# Mutations at the interface of an antibody Fv and a cupin domain

The binder covers a surface of strands and loops on a cupin type-2 domain-containing protein from Gammaproteobacteria. This surface offers aromatic side chains, accessible backbone groups and a few charges, with a helix alongside.

Target: MEQTNVAKQWAGRGFSCAIWTDPPGRVWADFVHDADEIVMLIDGEIEVSFRGRTLHPQPGEEVLIPAGTSHTVRNIGKTTNHWYCGYRLARSE

Starting Fv: VH: QVQLVQSGAEVKKTGSSVKVSCKASGYGFDIDNVHWVRQAPGQALEWMGHFDDEEDEAKYNDKFKGRVTLTVDRSMSTAYMELSSLRSEDTAMYYCKTDGPGVSYWGQGTMVTVSS VL: DIVMTQSPDSLAVSLGERATINCKSSQSLYNPLSLINQLTWYQQKPGQPPKLLIYWALFRASGVPDRFSGSGSGTDFTLTISSLQAEDVAVYYCQNSYSSPLTFGQGTKVEIK

Here is the predicted structure of the unmutated complex.
Amino acid sequence: MEQTNVAKQWAGRGFSCAIWTDPPGRVWADFVHDADEIVMLIDGEIEVSFRGRTLHPQPGEEVLIPAGTSHTVRNIGKTTNHWYCGYRLARSE
Amino acid sequence: QVQLVQSGAEVKKTGSSVKVSCKASGYGFDIDNVHWVRQAPGQALEWMGHFDDEEDEAKYNDKFKGRVTLTVDRSMSTAYMELSSLRSEDTAMYYCKTDGPGVSYWGQGTMVTVSS
Amino acid sequence: DIVMTQSPDSLAVSLGERATINCKSSQSLYNPLSLINQLTWYQQKPGQPPKLLIYWALFRASGVPDRFSGSGSGTDFTLTISSLQAEDVAVYYCQNSYSSPLTFGQGTKVEIK
Repeated sequence: MEQTNVAKQWAGRGFSCAIWTDPPGRVWADFVHDADEIVMLIDGEIEVSFRGRTLHPQPGEEVLIPAGTSHTVRNIGKTTNHWYCGYRLARSE
Repeated sequence: QVQLVQSGAEVKKTGSSVKVSCKASGYGFDIDNVHWVRQAPGQALEWMGHFDDEEDEAKYNDKFKGRVTLTVDRSMSTAYMELSSLRSEDTAMYYCKTDGPGVSYWGQGTMVTVSS
Repeated sequence: DIVMTQSPDSLAVSLGERATINCKSSQSLYNPLSLINQLTWYQQKPGQPPKLLIYWALFRASGVPDRFSGSGSGTDFTLTISSLQAEDVAVYYCQNSYSSPLTFGQGTKVEIK
């Protein structure tokens, strides 16, 4: 239900919408994607770093990571977190 | 660097069991969700099952029903695959893997050879 | 079970030419909640584990060269190598990442002509 609403909003902007689940302390270091990416925390804690910035977005707060940008995502909390990940689609789905 | 390191090659007799380990190493990467995939010599990849860390349970390919057990030891950051009642057709390379956003980490493979 | 069928089984392509591999699933891999097609492509070289090339039908994994691209939706998917290099000689697999069992295609062997 809630993912359906975020998915519709992101689809209207040309983005996919998936959920990731990370255990405490998980690090996805120095990733590069060939599409623009939106990251949005659902629950728990998250750290997103890119272009020399380190962000700690709150639940519901979008972070846009431009295509080709090296970025790191961490679960800095003590609980499992969940977060939305959307990629700009090259074509209509 | 994230690595999945698997236990060494095994030679087993039909009817016995094998237990393959898969240890995750690397900063910020304890084992959690793991898939097991095998490949008989010269054959395609075959999905055996996965362990879901959040649900603390495994799902299996029905082809292996009752013969495969998947577990995780979080304290050792190690996943295990046990295959029982071995047959010669179980001779294969066994891989563990885990997936992330735009990445897939694979173990180096464990060759299991089953002979009578 | 979702059956994944690749074509051709083998392919010989001259260096610098385009290689095209097709993958058809017996059921749609489109997830209406995520709005993605859960189809994965792997490259496997002899003696090595598979390597992720393309995830969710369209997106290159980190570090994968621009010459690799994925396309398609629903039940019909394509992996394209726009200009074949010597290091691209491998077997390529598609995988259903939509629902268990997460079945693979039979593989497509790519060789230099």

Binder residues carry the prefix H: (heavy chain) or L: (light chain), target residues have none, and numbering is sequential along each chain. Initially, CDR-H1 lies against R26, V27 and W28, while CDR-H3 meets W20, W28, F31 and W83. The light chain covers the helix, S16 to A18, H33 to A35, and Y87. All structures and binding effects are computed, and none has been tested experimentally.

## 1. H:D30->T and L:Q38->Y

H:D30 in CDR-H1 makes a backbone hydrogen bond to R26, while L:Q38 in CDR-L1 has no persistent target contact. With threonine and tyrosine swapped in, the Fv ends up a stronger predicted binder and becomes the parent for subsequent mutations. H:T30 keeps the bond, L:Y38 stays off the target, and L:I36 gains packing against A18. The benefit may be indirect and cannot be assigned to either mutation.

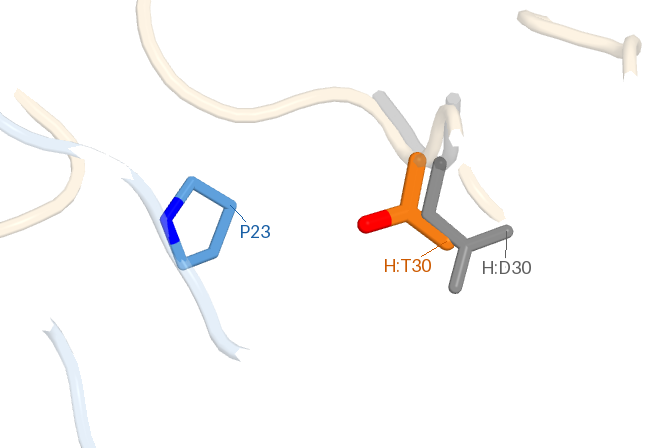
H:D30->T near P23, with the old side chain gray, the new one orange and target residues blue. Each close-up shows one of several predicted models, with close polar atoms joined by dashes; some don't hold up in repeat predictions, and the text doesn't count them.

## 2. H:G102->S, H:V103->I and L:L33->V

In CDR-H3, H:G102 grazes F31 and H33, and H:V103 rests against W28 and F31. L:L33 in CDR-L1 just reaches A7. Under these mutations, the modeled interface becomes much weaker than the parent's. The contacts are essentially unchanged and do not explain the loss.

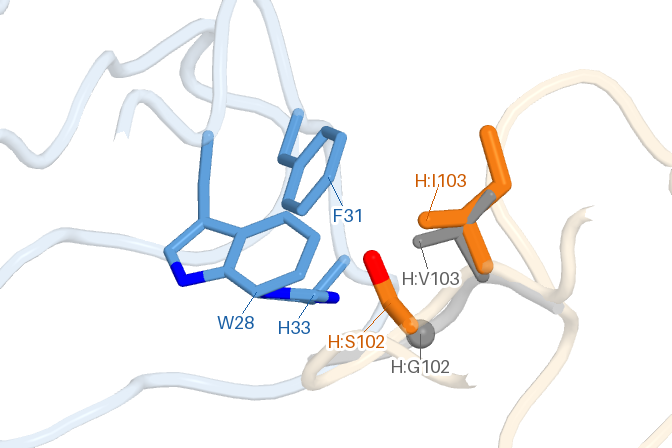
H:V103->I and H:G102->S beside W28, F31 and H33.

## 3. H:G102->R and L:L35->S

H:G102 sits at the edge of F31 and H33, and L:L35 in CDR-L1 packs against A11 and L89. Modeled with the target, this variant appears to bind far more weakly than the parent. No reliable pose emerges. Arginine may crowd the glycine site, and serine probably gives up leucine's hydrophobic packing.

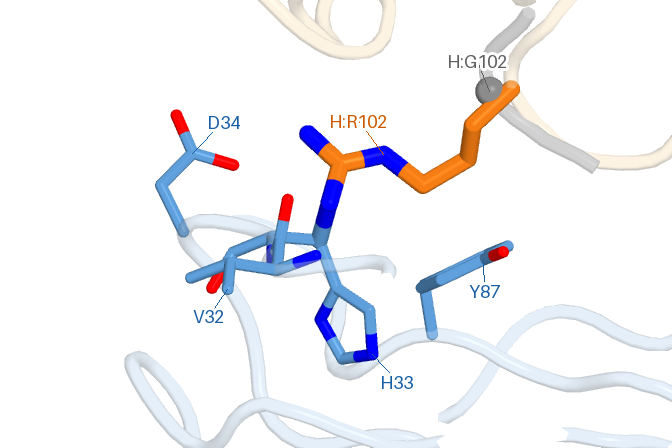
H:G102->R with V32, H33, D34 and Y87.

## 4. H:G28->E, H:E54->Q and L:L35->F

H:G28 in CDR-H1 pairs its backbone with that of V27, H:E54 in CDR-H2 packs and hydrogen-bonds with H82, and L:L35 contacts A11 and L89. After these mutations, the binder shows a large loss in predicted affinity relative to the parent. Its placement is uncertain, so the cause is unresolved, although added bulk at H:G28 or L:L35 could contribute.

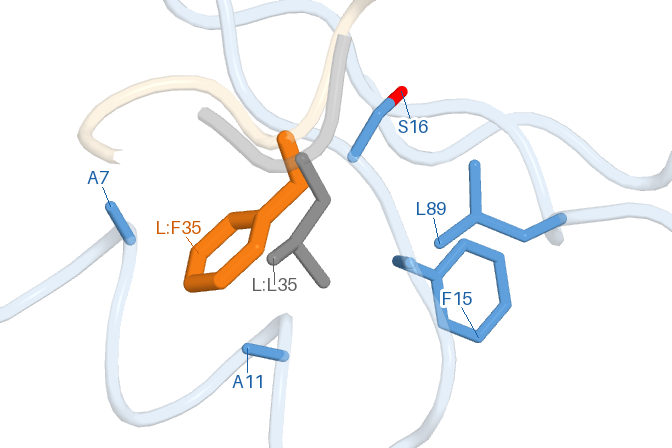
L:L35->F with A7, A11, F15, S16 and L89.

## 5. H:G28->P, H:P101->L and L:Y55->A

H:G28 bonds to V27, and H:P101 in CDR-H3 nestles among W20, W28, F31 and W83. Framework residue L:Y55 hydrogen-bonds to H33 and Y87 and packs against the latter. Incorporating the mutations is predicted to reduce affinity sharply. The model gives no dependable pose. Several causes are plausible: proline lacks a backbone NH, leucine reshapes CDR-H3, and alanine removes tyrosine's ring and hydroxyl.

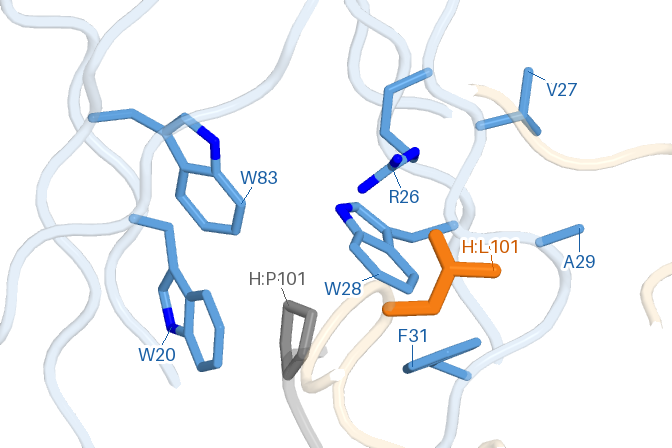
H:P101->L, laid onto the parent's pose, among W20, W28, F31 and W83.

## 6. H:F29->Q, H:D99->T and L:I36->V

H:F29 in CDR-H1 lies against R26 and W28, H:D99 in CDR-H3 brushes W20 and W28, and L:I36 in CDR-L1 covers S16 and A18. Predicted binding after these mutations is greatly reduced. The new contacts cannot be established. Replacing an aromatic ring with a polar amide beside arginine and tryptophan may be costly, but that change is not isolated.

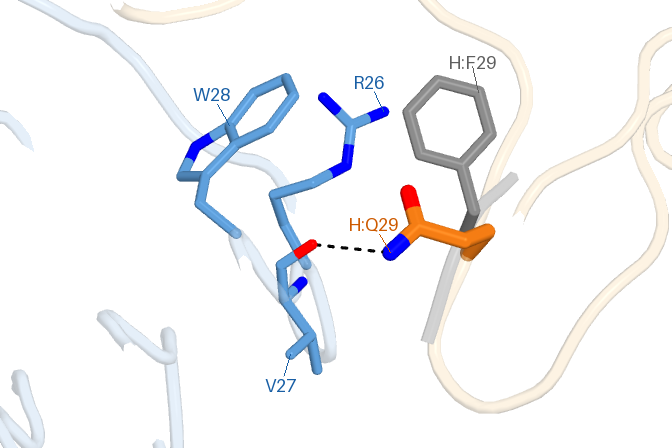
H:F29->Q beside R26, V27 and W28.

## 7. H:P101->F

H:P101 occupies the aromatic cluster of W20, W28, F31 and W83. With phenylalanine alone swapped in, the Fv ends up a far weaker predicted binder than the parent. It finds no convincing pose. The cluster probably suits a compact ring that also stiffens the loop, which is consistent with the leucine in design 5.

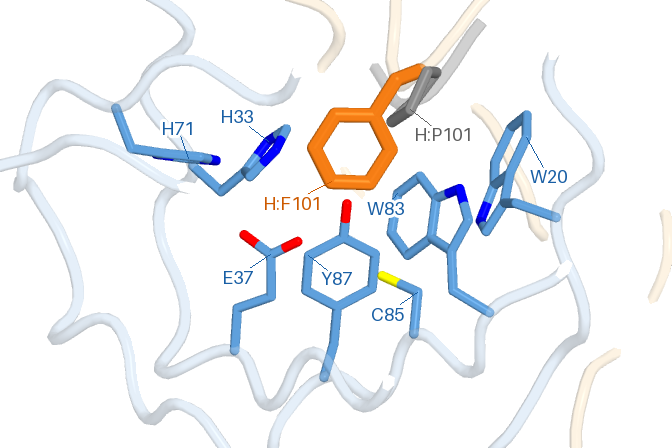
H:P101->F with W20, H33, W83 and Y87.

## 8. H:G28->N and H:T30->L

H:G28 and H:T30 make backbone hydrogen bonds to V27 and R26, respectively. Under this pair of mutations, the computed interface becomes much weaker. H:L30 keeps its bond and adds packing against P23, but H:N28 loses the V27 bond and only skims G25. The H:Y27 hydrogen bond to R74 and the L:I36 contact with A18 also disappear. A side chain at H:G28 may push CDR-H1 off the target strand.

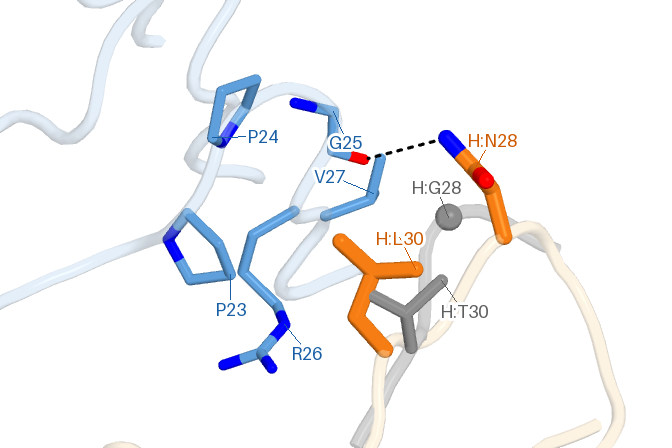
H:G28->N and H:T30->L along P23 to V27.

## 9. L:I36->M

L:I36 packs against S16 and A18. Modeled in the complex, the methionine variant appears to bind more weakly than the parent. L:M36 retains only S16, while L:Y55 loses its bond to H33 and L:F59 its packing against A35. Branched isoleucine may seat the light chain better than flexible methionine does.

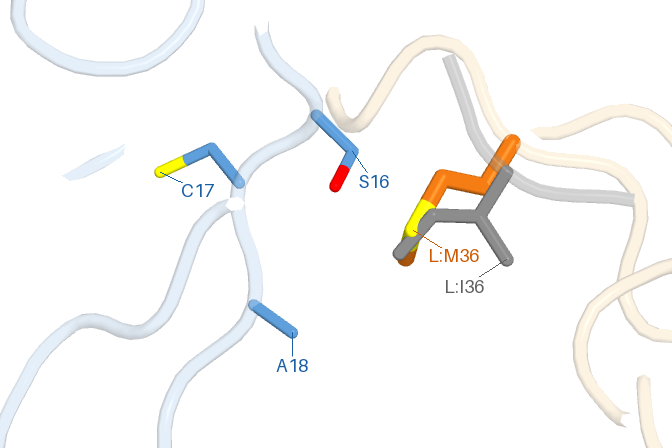
L:I36->M beside S16, C17 and A18.

## 10. L:L33->N and L:L35->T

L:L33 lightly touches A7, and L:L35 rests on A11 and L89. After both mutations, the binder shows a loss in expected affinity. L:N33 grazes T4 and A7, and L:T35 makes only glancing contacts, including those with A11 and L89. The heavy chain loses its bonds to R74 and V27 and its packing against H82. Hydrophobic contact at the helix may therefore help orient the whole Fv.

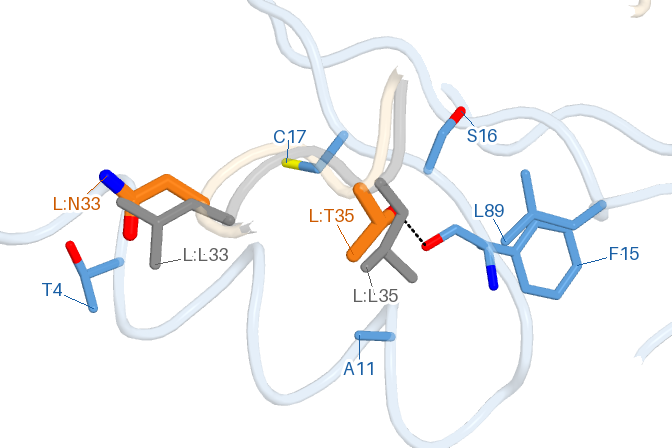
L:L35->T and L:L33->N with T4, A11, F15 to C17, and L89.

## 11. L:S34->D

L:S34 in CDR-L1 shares a backbone-to-backbone hydrogen bond with C17. Incorporating aspartate reduces predicted affinity. L:D34 keeps the bond and adds packing against C17, so the contacts alone do not explain the result. Partly burying a charge without a partner is one possible cost.

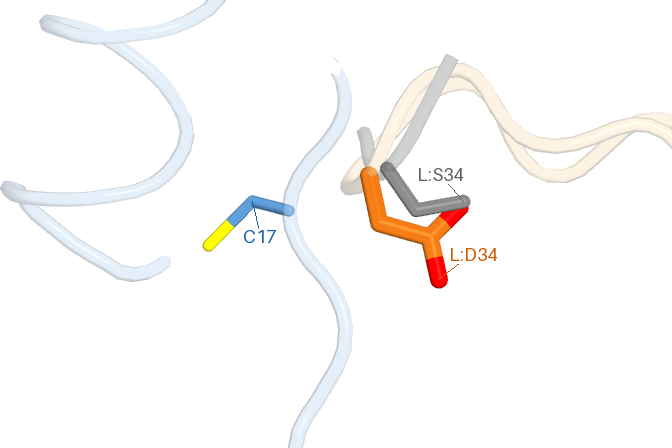
L:S34->D beside C17.

## 12. L:W56->Y

L:W56 in CDR-L2 spans A18, W20 and Y87. Predicted binding after the mutation is improved, and this design becomes the parent. L:Y56 packs only against Y87, and L:Y55 loses its hydrogen bond to that residue. These losses do not account for the gain, although the smaller ring might fit with less strain.

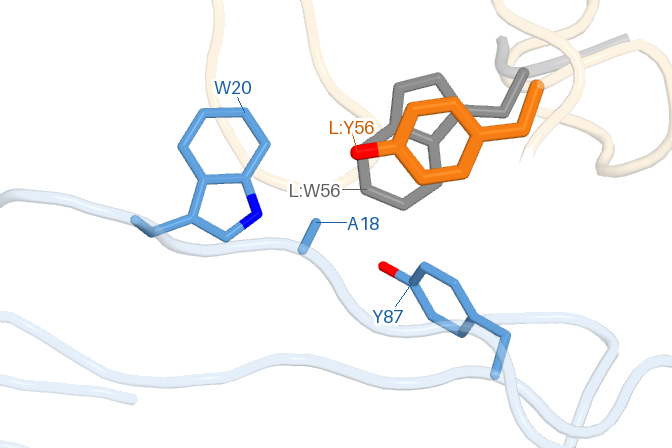
L:W56->Y with A18, W20 and Y87.

## 13. H:G28->T and L:F59->V

H:G28 pairs with the V27 backbone, and L:F59 in CDR-L2 lies against A35 and Y87. With threonine and valine swapped in, the Fv ends up a much weaker predicted binder than the parent. H:T28 merely brushes G25 and R26, and L:V59 just reaches L89. H:E54 gains a hydrogen bond to T21, but the light chain loses those to C17 and H33. Either mutation could be loosening an anchor.

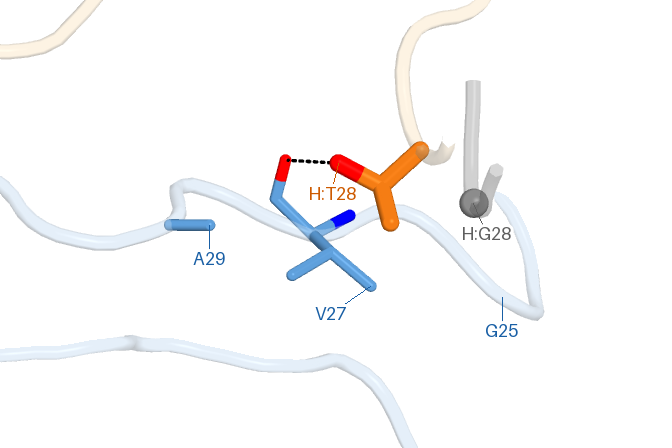
H:G28->T near G25, V27 and A29.

## 14. L:Y30->F, L:S62->M and L:S97->L

L:S62 in CDR-L2 grazes V32, while L:Y30 in CDR-L1 and L:S97 in CDR-L3 make no lasting target contact. After these mutations, the binder shows a gain in predicted affinity and becomes the parent. L:M62 packs against F31 and V32, and the other two remain off the target. Methionine's longer nonpolar reach is a plausible cause, though it is not tested alone.

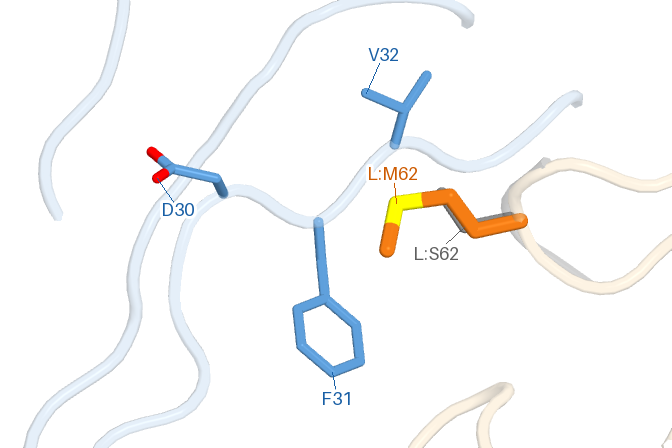
L:S62->M beside D30, F31 and V32.

## 15. H:D32->T, L:I36->N and L:L58->F

H:D32 in CDR-H1 forms a salt bridge with R26, L:I36 covers S16 and A18, and L:L58 in CDR-L2 skims L89 and R91. Under these mutations, the modeled interface becomes weaker. H:T32 hydrogen-bonds to R26 and packs against P23, L:N36 bonds to the C17 backbone, and L:F58 has no stable contact. H:V103 loses W28, L:S34 its C17 bond, and L:L35 its A11 packing. The new hydrogen bonds apparently fail to replace the lost charge pairing and packing.

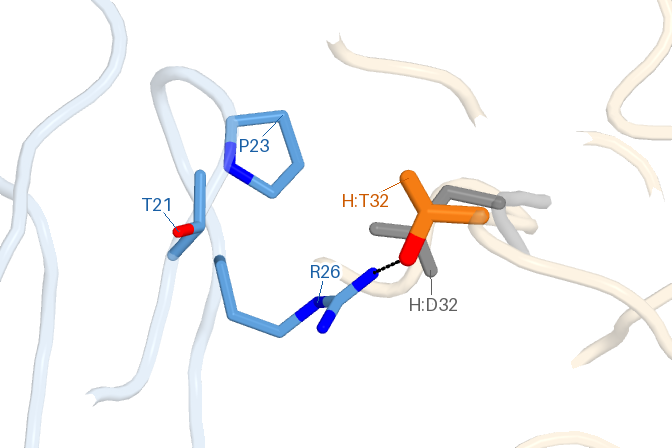
H:D32->T with T21, P23 and R26.

## The resulting interface

Design 14 is the best overall, with much stronger predicted binding than the starting Fv and a confidently modeled interface. It carries H:D30->T, L:Y30->F, L:Q38->Y, L:W56->Y, L:S62->M and L:S97->L.

Final Fv: VH: QVQLVQSGAEVKKTGSSVKVSCKASGYGFTIDNVHWVRQAPGQALEWMGHFDDEEDEAKYNDKFKGRVTLTVDRSMSTAYMELSSLRSEDTAMYYCKTDGPGVSYWGQGTMVTVSS VL: DIVMTQSPDSLAVSLGERATINCKSSQSLFNPLSLINYLTWYQQKPGQPPKLLIYYALFRAMGVPDRFSGSGSGTDFTLTISSLQAEDVAVYYCQNLYSSPLTFGQGTKVEIK

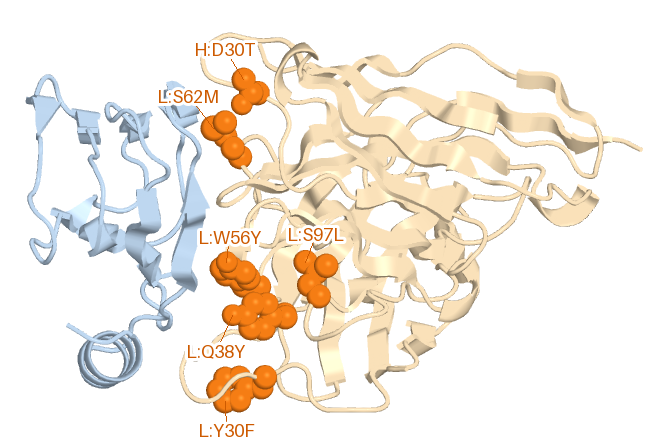
The final complex, with the target pale blue, the binder pale orange and side chains that differ from the start as orange spheres.

On the heavy chain, the predictions favor compact H:P101, followed by H:G102 and H:V103, against the target's aromatic cluster. They also favor glycine at H:G28 for backbone pairing with V27, aromatic H:Y27 and H:F29 on either side, acidic H:D32 opposite R26, and H:E54 bonding to T21 and H82. Of these, only H:P101 is mutated in isolation.

On the light chain, they favor neutral L:S34 against C17, aliphatic L:L35 and L:I36, and aromatic L:Y55, L:Y56 and L:F59 around Y87, with L:Y56 preferred to tryptophan. L:R60 pairs with D34, and nonpolar L:M62 reaches F31 and V32. The predictions disfavor designs that replace the two interface glycines, enlarge H:P101, add a negative charge beside C17, or make the aliphatic anchors smaller or polar.